The target is a cohesin domain-containing protein from Chloroflexota, and the sequence used here may be just one domain of it. The site is a stretch of strands and flanking loops, with exposed hydrophobic side chains among charged ones.

Target sequence: MSQTDSQGSITVEITPVDLAAASATIAFEVSLNTHSVDLSMDLAAAATLTTDTGRSVAALTWDAPKGGHHVSGKLIFPALVDGTPLLEGASQLTLMLTGIDAPERRFAWDLPF

Starting design, a 63-residue minibinder: NEAFRMSEAQAEELVRAFLAFFREMVRKGYSREKLREAARKEYYPLLIRHGHPELAEKLLAGV

Predicted structure:
């Protein structure tokens, strides 16, 4: 289920990627669309994934092209925090982007996907 | 156009995270072969694409 946030000059759409049961990462397809801003930012530096159980991780990488007005890529997070699955016992997942042409953009999903 | 590339530090963390995940899931009874397949099909190519072939090999050697 995708979530969309339109703030400033950038519209961000984020969709969780279906994971094989054996995935060490949690991935999101992210589309950025704008009419005016060159989309060369590294979303991995701006992204945090948090659960209602209080676990939080920063992104590992933003697997995407640099630049342009329409960018799509994968934002990839670790599936474990200190040896514990990030999603264990969680019923809600929040992705936050900070400083992407807005102070904060929040995207939330109910679990399980 | 240029693409973002995972730093060596990020790639090292991915390898550590996967191997920790591998150990935990095997302990919980998940199939070793399914986990090895994930390493070969998802994580090895990602590390290669991002310019970390030695870490890609380290990932496979650890499963």
């Amino acid at each position: 289920m995708s979530q969309t946030d339109s703030q400033g000059s950038i519209t961000v759409e984020i969709t969780p990627v279906d994971l094989a049961a054996a995935s060490a990462t949690i991935a999101f397809e992210v589309s950025l669309n704008t009419h005016s801003v060159d989309l060369s930012m590294d979303l991995a530096a701006a992204a945090t994934l948090t659960t209602d159980t209080g676990r939080s991780v920063a992104a590992l990488t933003w697997d995407a092209p640099k630049g342009g007005h329409h960018v799509s890529g994968k934002l990839i997070f670790p599936a474990l925090v200190d040896g514990t699955p990030l999603l264990e016992g969680a019923s809600q997942l929040t992705l936050m982007l900070t400083g992407i042409d807005a102070p904060e953009r929040r995207f939330a999903w109910d679990l399980p996907f | 156009n240029e693409a973002f590339r995972m730093s060596e530090a990020q790639a090292e963390e991915l390898v550590r995270a996967f191997l920790a995940f591998f150990r935990e899931m095997v302990r919980k009874g998940y199939s070793r072969e399914k986990l090895r397949e994930a390493a070969r099909k998802e994580y090895y190519p990602l590390l290669i694409r991002h310019g970390h072939p030695e870490l890609a090999e380290k990932l496979l050697a650890g499963v």

The binder began with its N-terminal loop against target residues 40–42 and 61–66. Its helix 1 ran past the target's Leu60, residues 22–24 and Leu80, while helix 2 made polar contacts with Ala24, Thr25 and Asp63. Nothing was measured in a lab: every structure and outcome here was computed.

## Trial 1: Position 4

Phe4Val ranked worse than the starting design. The binder's loop residue Phe4 had nestled among the target's Ser40, Met41, Asp42, Trp62, Ala64, Pro65 and Lys66, with a backbone hydrogen bond to Ala64. With valine, no reliable pose emerged. A short side chain probably filled this pocket less well, and Phe4 stayed.

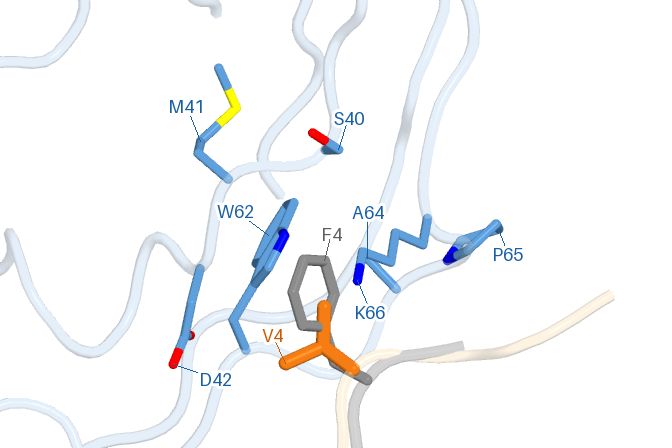
Phe4Val near the target's Met41, Trp62 and Lys66, with the old side chain gray, the new one orange and target residues blue. Only one of the repeated predictions is pictured each time, with dashes for its possible hydrogen bonds; the text counts only contacts that most of the models share.

## Trial 2: Position 24

With Glu24Met, predicted affinity rose. On helix 1, glutamate had only grazed the target's Gly83. Methionine lay against the target's Leu80, which lost its contact with the binder's Phe21. A flexible, nonpolar chain plausibly suited that leucine better than a charge did, and the change was kept.

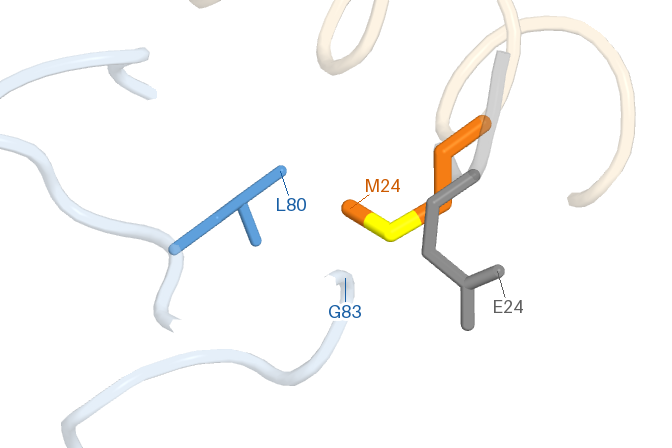
Glu24Met with the target's Leu80 and Gly83.

## Trial 3: Positions 4 and 42

Phe4Trp + Glu42Lys gave a predicted gain, and both were carried forward. Tryptophan occupied the loop's pocket, adding a hydrogen bond to the backbone of the target's Met41 but losing Pro65. On helix 2, Glu42 had made no lasting contact, whereas lysine formed a salt bridge with the target's Asp18 and a hydrogen bond to Ser23. This trial alone could not apportion the credit.

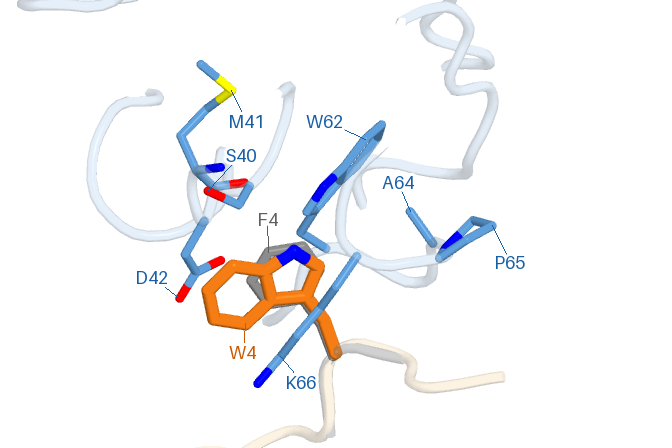
Phe4Trp among the target's Met41, Trp62, Ala64 and Pro65.

## Trial 4: Position 17

Ala17Val made the modelled interaction stronger. Alanine on helix 1 had no steady partner, but valine reached the target's Pro78 and Leu80. The extra carbons probably filled a hydrophobic gap, and Val17 joined the best design so far.

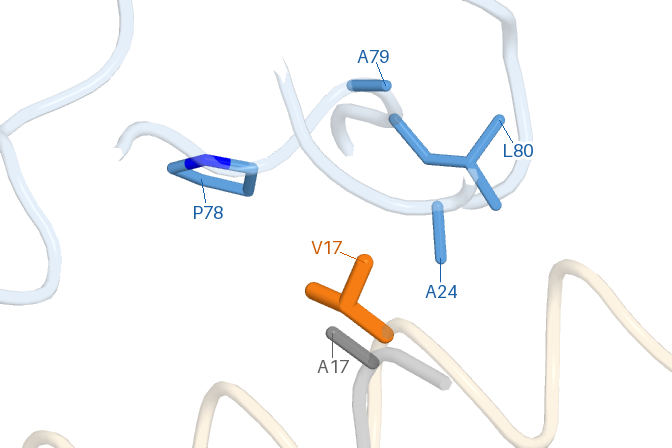
Ala17Val beside the target's Pro78 and Leu80.

## Trial 5: Positions 14 and 18

Leu14Phe + Phe18Trp ranked far worse and was dropped. On helix 1, Leu14 had rested against the target's Leu60, and Phe18 against Ala24. The variant could not be placed with confidence. Larger rings may have crowded the interface or the binder's own core, though either change could have been responsible.

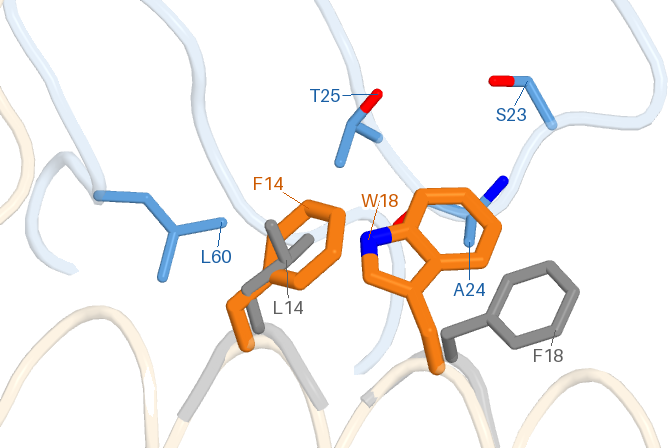
Leu14Phe + Phe18Trp laid onto the earlier design's pose, with the target's Ala24, Thr25 and Leu60.

## Trial 6: Position 14

Leu14Pro caused a large predicted loss. The leucine that met the target's Leu60 was gone, and no dependable pose remained. Proline cannot donate a backbone hydrogen bond, so it may also have distorted helix 1. Leu14 was retained.

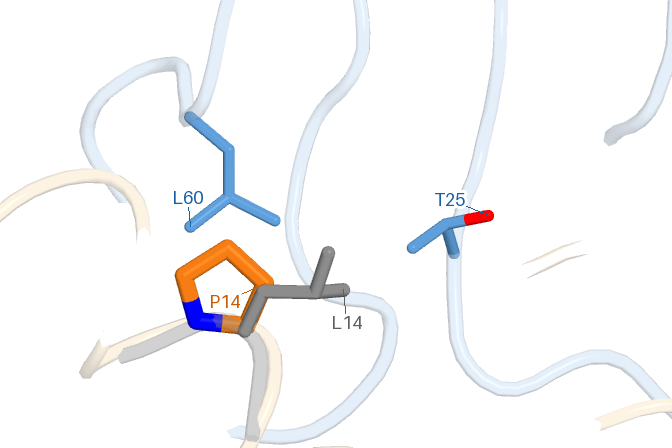
Leu14Pro laid onto the earlier design's pose, near the target's Thr25 and Leu60.

## Trial 7: Position 4

Trp4Phe raised predicted affinity and was kept. Phenylalanine gave up the hydrogen bond to the target's Met41 but restored side-chain packing with Ala64 and Pro65. Fit apparently mattered more than that bond. By inference, the gain in trial 3 had come from Lys42.

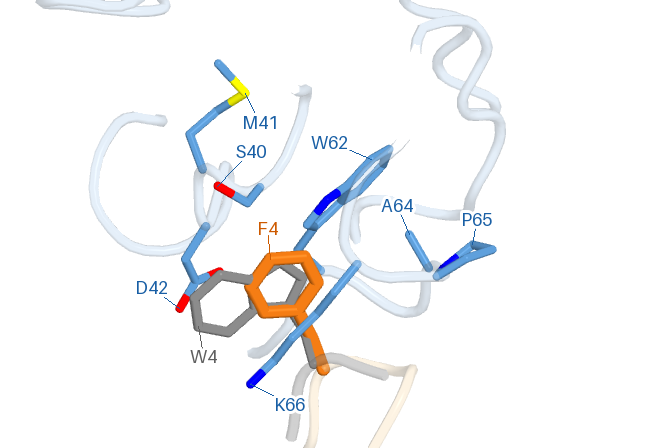
Trp4Phe with the target's Met41, Trp62, Ala64 and Pro65.

## Trial 8: Position 49

The modelled interaction got weaker with Arg49Phe. Arginine on helix 2 had formed a salt bridge with the target's Asp63, which phenylalanine merely brushed. The binder's neighboring His50 also lost its hydrogen bond and packing there. The carboxylate was probably left short of polar partners, and Arg49 stayed.

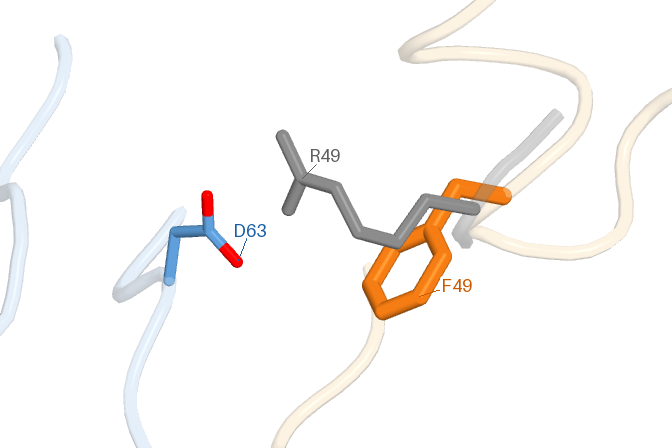
Arg49Phe facing the target's Asp63.

## Trial 9: Position 50

His50Tyr ranked far worse and was discarded. Like histidine, tyrosine at this helix 2 position touched and hydrogen-bonded to the target's Asp63, and it also reached Thr61. Elsewhere, the binder's Phe4 lost its packing with the target's Ala64. The longer ring may have shifted the fit, but the contacts did not explain so large a drop.

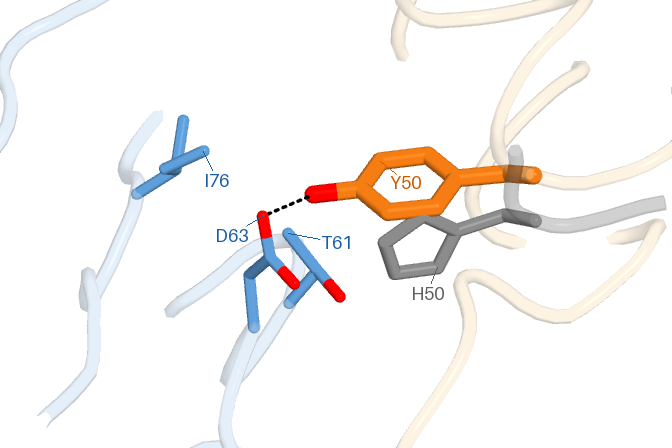
His50Tyr with the target's Thr61, Asp63 and Ile76.

## Trial 10: Positions 4 and 21

Phe4Val + Phe21Tyr left predicted affinity about level, and neither was adopted. Valine kept the backbone bond to the target's Ala64, but its packing shrank to Asp42, Trp62 and Lys66. On helix 1, tyrosine preserved phenylalanine's contacts with the target's Ala22, Ser23 and Ala24 and added a hydrogen bond to the Ser23 backbone. The binder's Leu46 also gained contact with the target's Asp63.

Valine had been costly in trial 1. Tyr21 may have compensated here, or the changes kept since then may have made the design more tolerant.

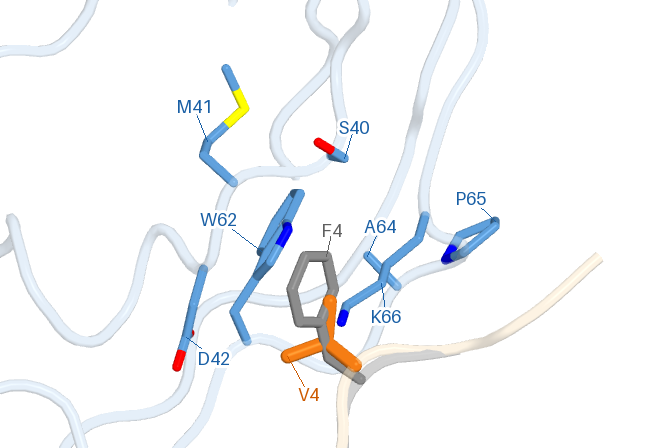
Phe4Val with the target's Asp42, Trp62, Ala64 and Lys66.

## Trial 11: Positions 5 and 14

With Arg5Lys + Leu14Phe, predicted affinity fell sharply, so both were dropped. The loop residue Arg5 had only skimmed the target's Thr61, while Leu14 had leaned on Leu60. No trustworthy pose was found. Since Leu14Phe also appeared in trial 5, it was the likelier cause, although it was never tried alone.

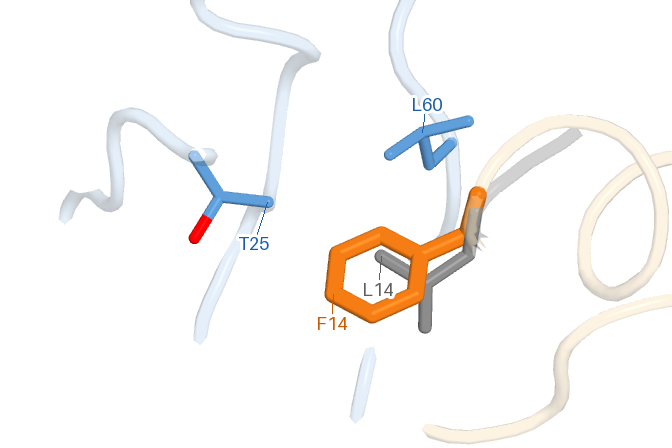
Leu14Phe laid onto the earlier design's pose, beside the target's Thr25 and Leu60.

## Trial 12: Positions 35 and 49

Leu35Gln + Arg49Lys ranked better and became the best design so far. Both sat on helix 2. Position 35 had no steady contact with the target just before or after the change, and lysine preserved arginine's salt bridge to the target's Asp63. The contacts therefore explained neither the gain nor which change supplied it.

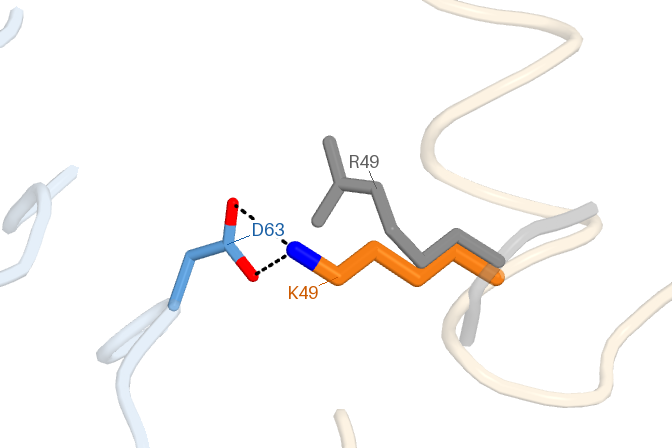
Arg49Lys opposite the target's Asp63.

## Trial 13: Position 17

Val17Leu made little predicted difference. Valine by now touched only the target's Pro78, and leucine reached Leu80 as well. Meanwhile, the binder's Glu2 and Gln10 lost packing with the target's Lys66 and Leu60, respectively. These effects may have cancelled, and Val17 remained.

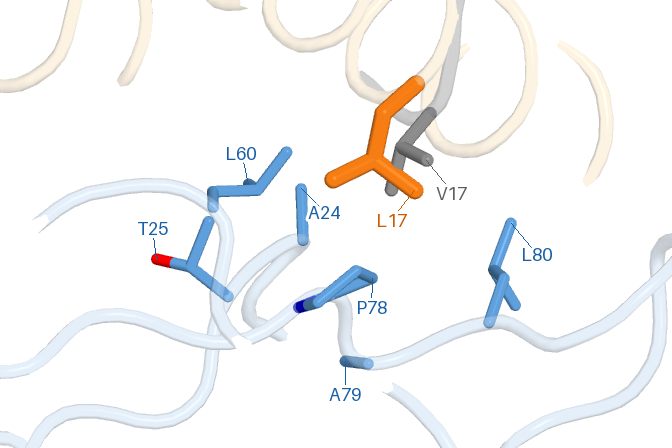
Val17Leu near the target's Pro78 and Leu80.

## Trial 14: Positions 4 and 20

A large predicted loss followed Phe4Met + Ala20Arg, and neither was kept. Methionine held the backbone bond to the target's Ala64 but lost packing with Ser40, Ala64 and Pro65. On helix 1, arginine pressed against the target's Leu80, which alanine had scarcely reached. A less well filled pocket, a charge beside a hydrophobic patch, or both could have accounted for the result.

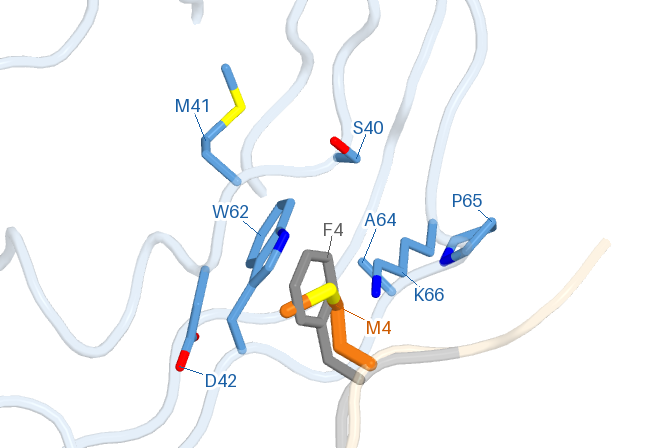
Phe4Met among the target's Ser40, Trp62, Ala64 and Pro65.

## Trial 15: Position 2

Glu2Met ranked about the same and was not adopted. Methionine lost glutamate's packing with the target's Lys66 but kept the backbone hydrogen bond to it. This loop position seemed to contribute mainly through its backbone.

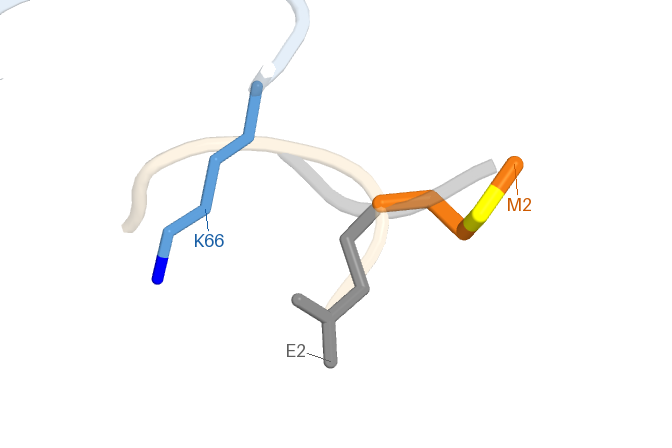
Glu2Met alongside the target's Lys66.

## Trial 16: Positions 21 and 42

Phe21Trp + Lys42Ala made the modelled interaction much weaker, and the pair was dropped. Tryptophan kept phenylalanine's contacts, reached the target's Ala79 and Leu80, and hydrogen-bonded to the backbones of Ala22 and Ser23. Alanine lost lysine's salt bridge to the target's Asp18 and its hydrogen bond to Ser23. Trials 3 and 7 made the missing lysine a plausible cause, but the bulkier ring could also have contributed.

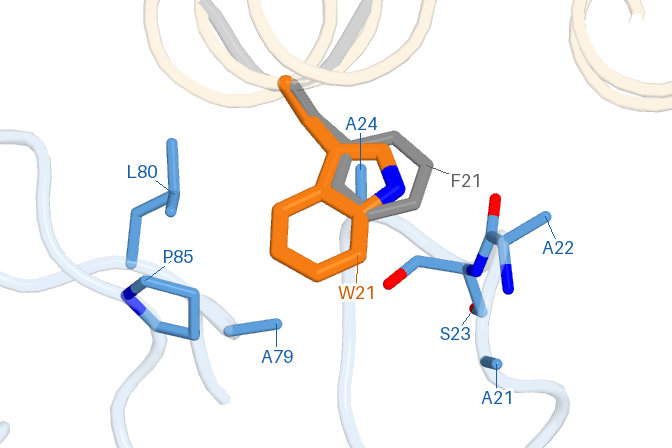
Phe21Trp with the target's Ala22, Ser23, Ala24, Ala79 and Leu80.

## Trial 17: Position 18

Predicted affinity fell with Phe18Met. Both side chains touched the target's Ala24, and the binder's Tyr43 gained a hydrogen bond to that residue's backbone, so the contacts did not explain the loss. The rigid phenyl ring may have supported the local packing better. Phe18 stayed.

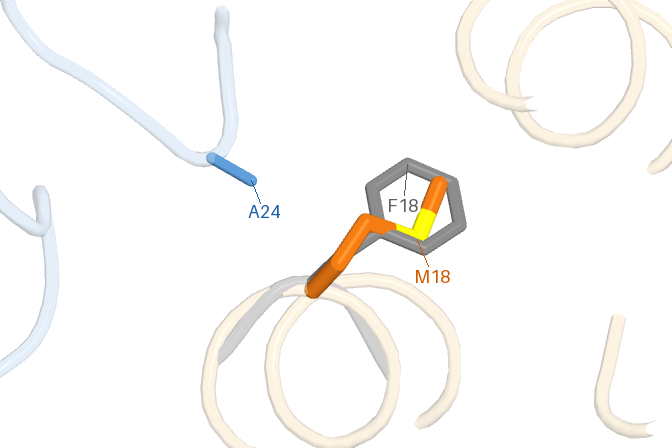
Phe18Met next to the target's Ala24.

## Trial 18: Position 17

Val17Ile left the modelled interaction essentially unchanged. Isoleucine met the target's Pro78 as valine had, while the binder's Gln10 and Tyr43 lost packing with the target's Leu60 and Ala24, respectively. Extra bulk brought no evident benefit, and valine was retained.

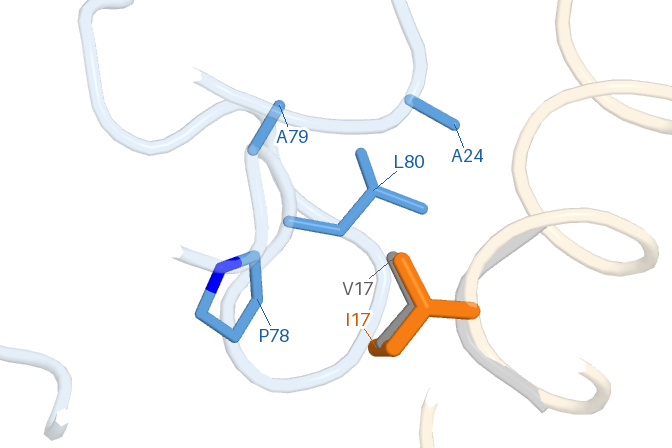
Val17Ile beside the target's Ala24, Pro78 and Leu80.

## The final design and what the target favors

The best design overall came from trial 12. It carried Ala17Val + Glu24Met + Leu35Gln + Glu42Lys + Arg49Lys, ranked far better than the start, and had a confidently predicted interface.

Final sequence: NEAFRMSEAQAEELVRVFLAFFRMMVRKGYSREKQREAARKKYYPLLIKHGHPELAEKLLAGV

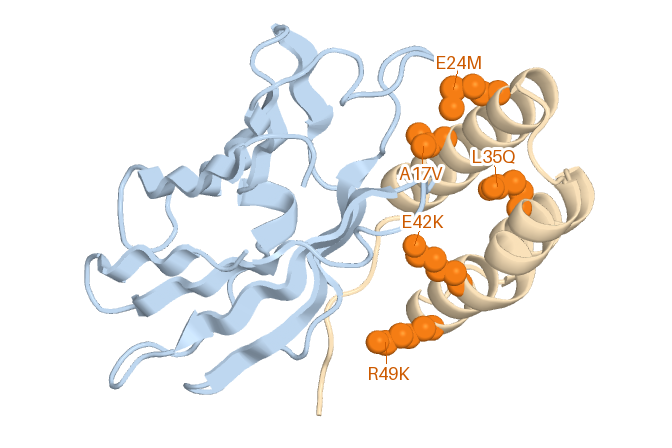
The final complex, with the target pale blue, the binder pale orange and side chains that differ from the start as orange spheres.

The predictions favored phenylalanine at binder position 4, filling the pocket around the target's Met41, Trp62 and Pro65. Along helix 1, they favored a hydrophobic face: Leu14 against the target's Leu60, Phe18 and Phe21 over residues 22–24, and Met24 against Leu80 and Pro85. Position 17 suited a branched aliphatic side chain by the target's Pro78, with valine, leucine and isoleucine ranking alike.

On helix 2, they favored polar partners: Lys42 for the target's Asp18 and Ser23, and a positive charge at 49 together with His50 for Asp63. The binder's Tyr43 hydrogen-bonded to the target's Ser23 and Thr25 in the final model, but was never varied.

The predictions argued against proline at binder position 14, methionine at 18, phenylalanine at 49 and tyrosine at 50. Non-aromatic residues at 4 looked risky, as did a ring at 14 and removal of Lys42, though most of that evidence came from paired changes.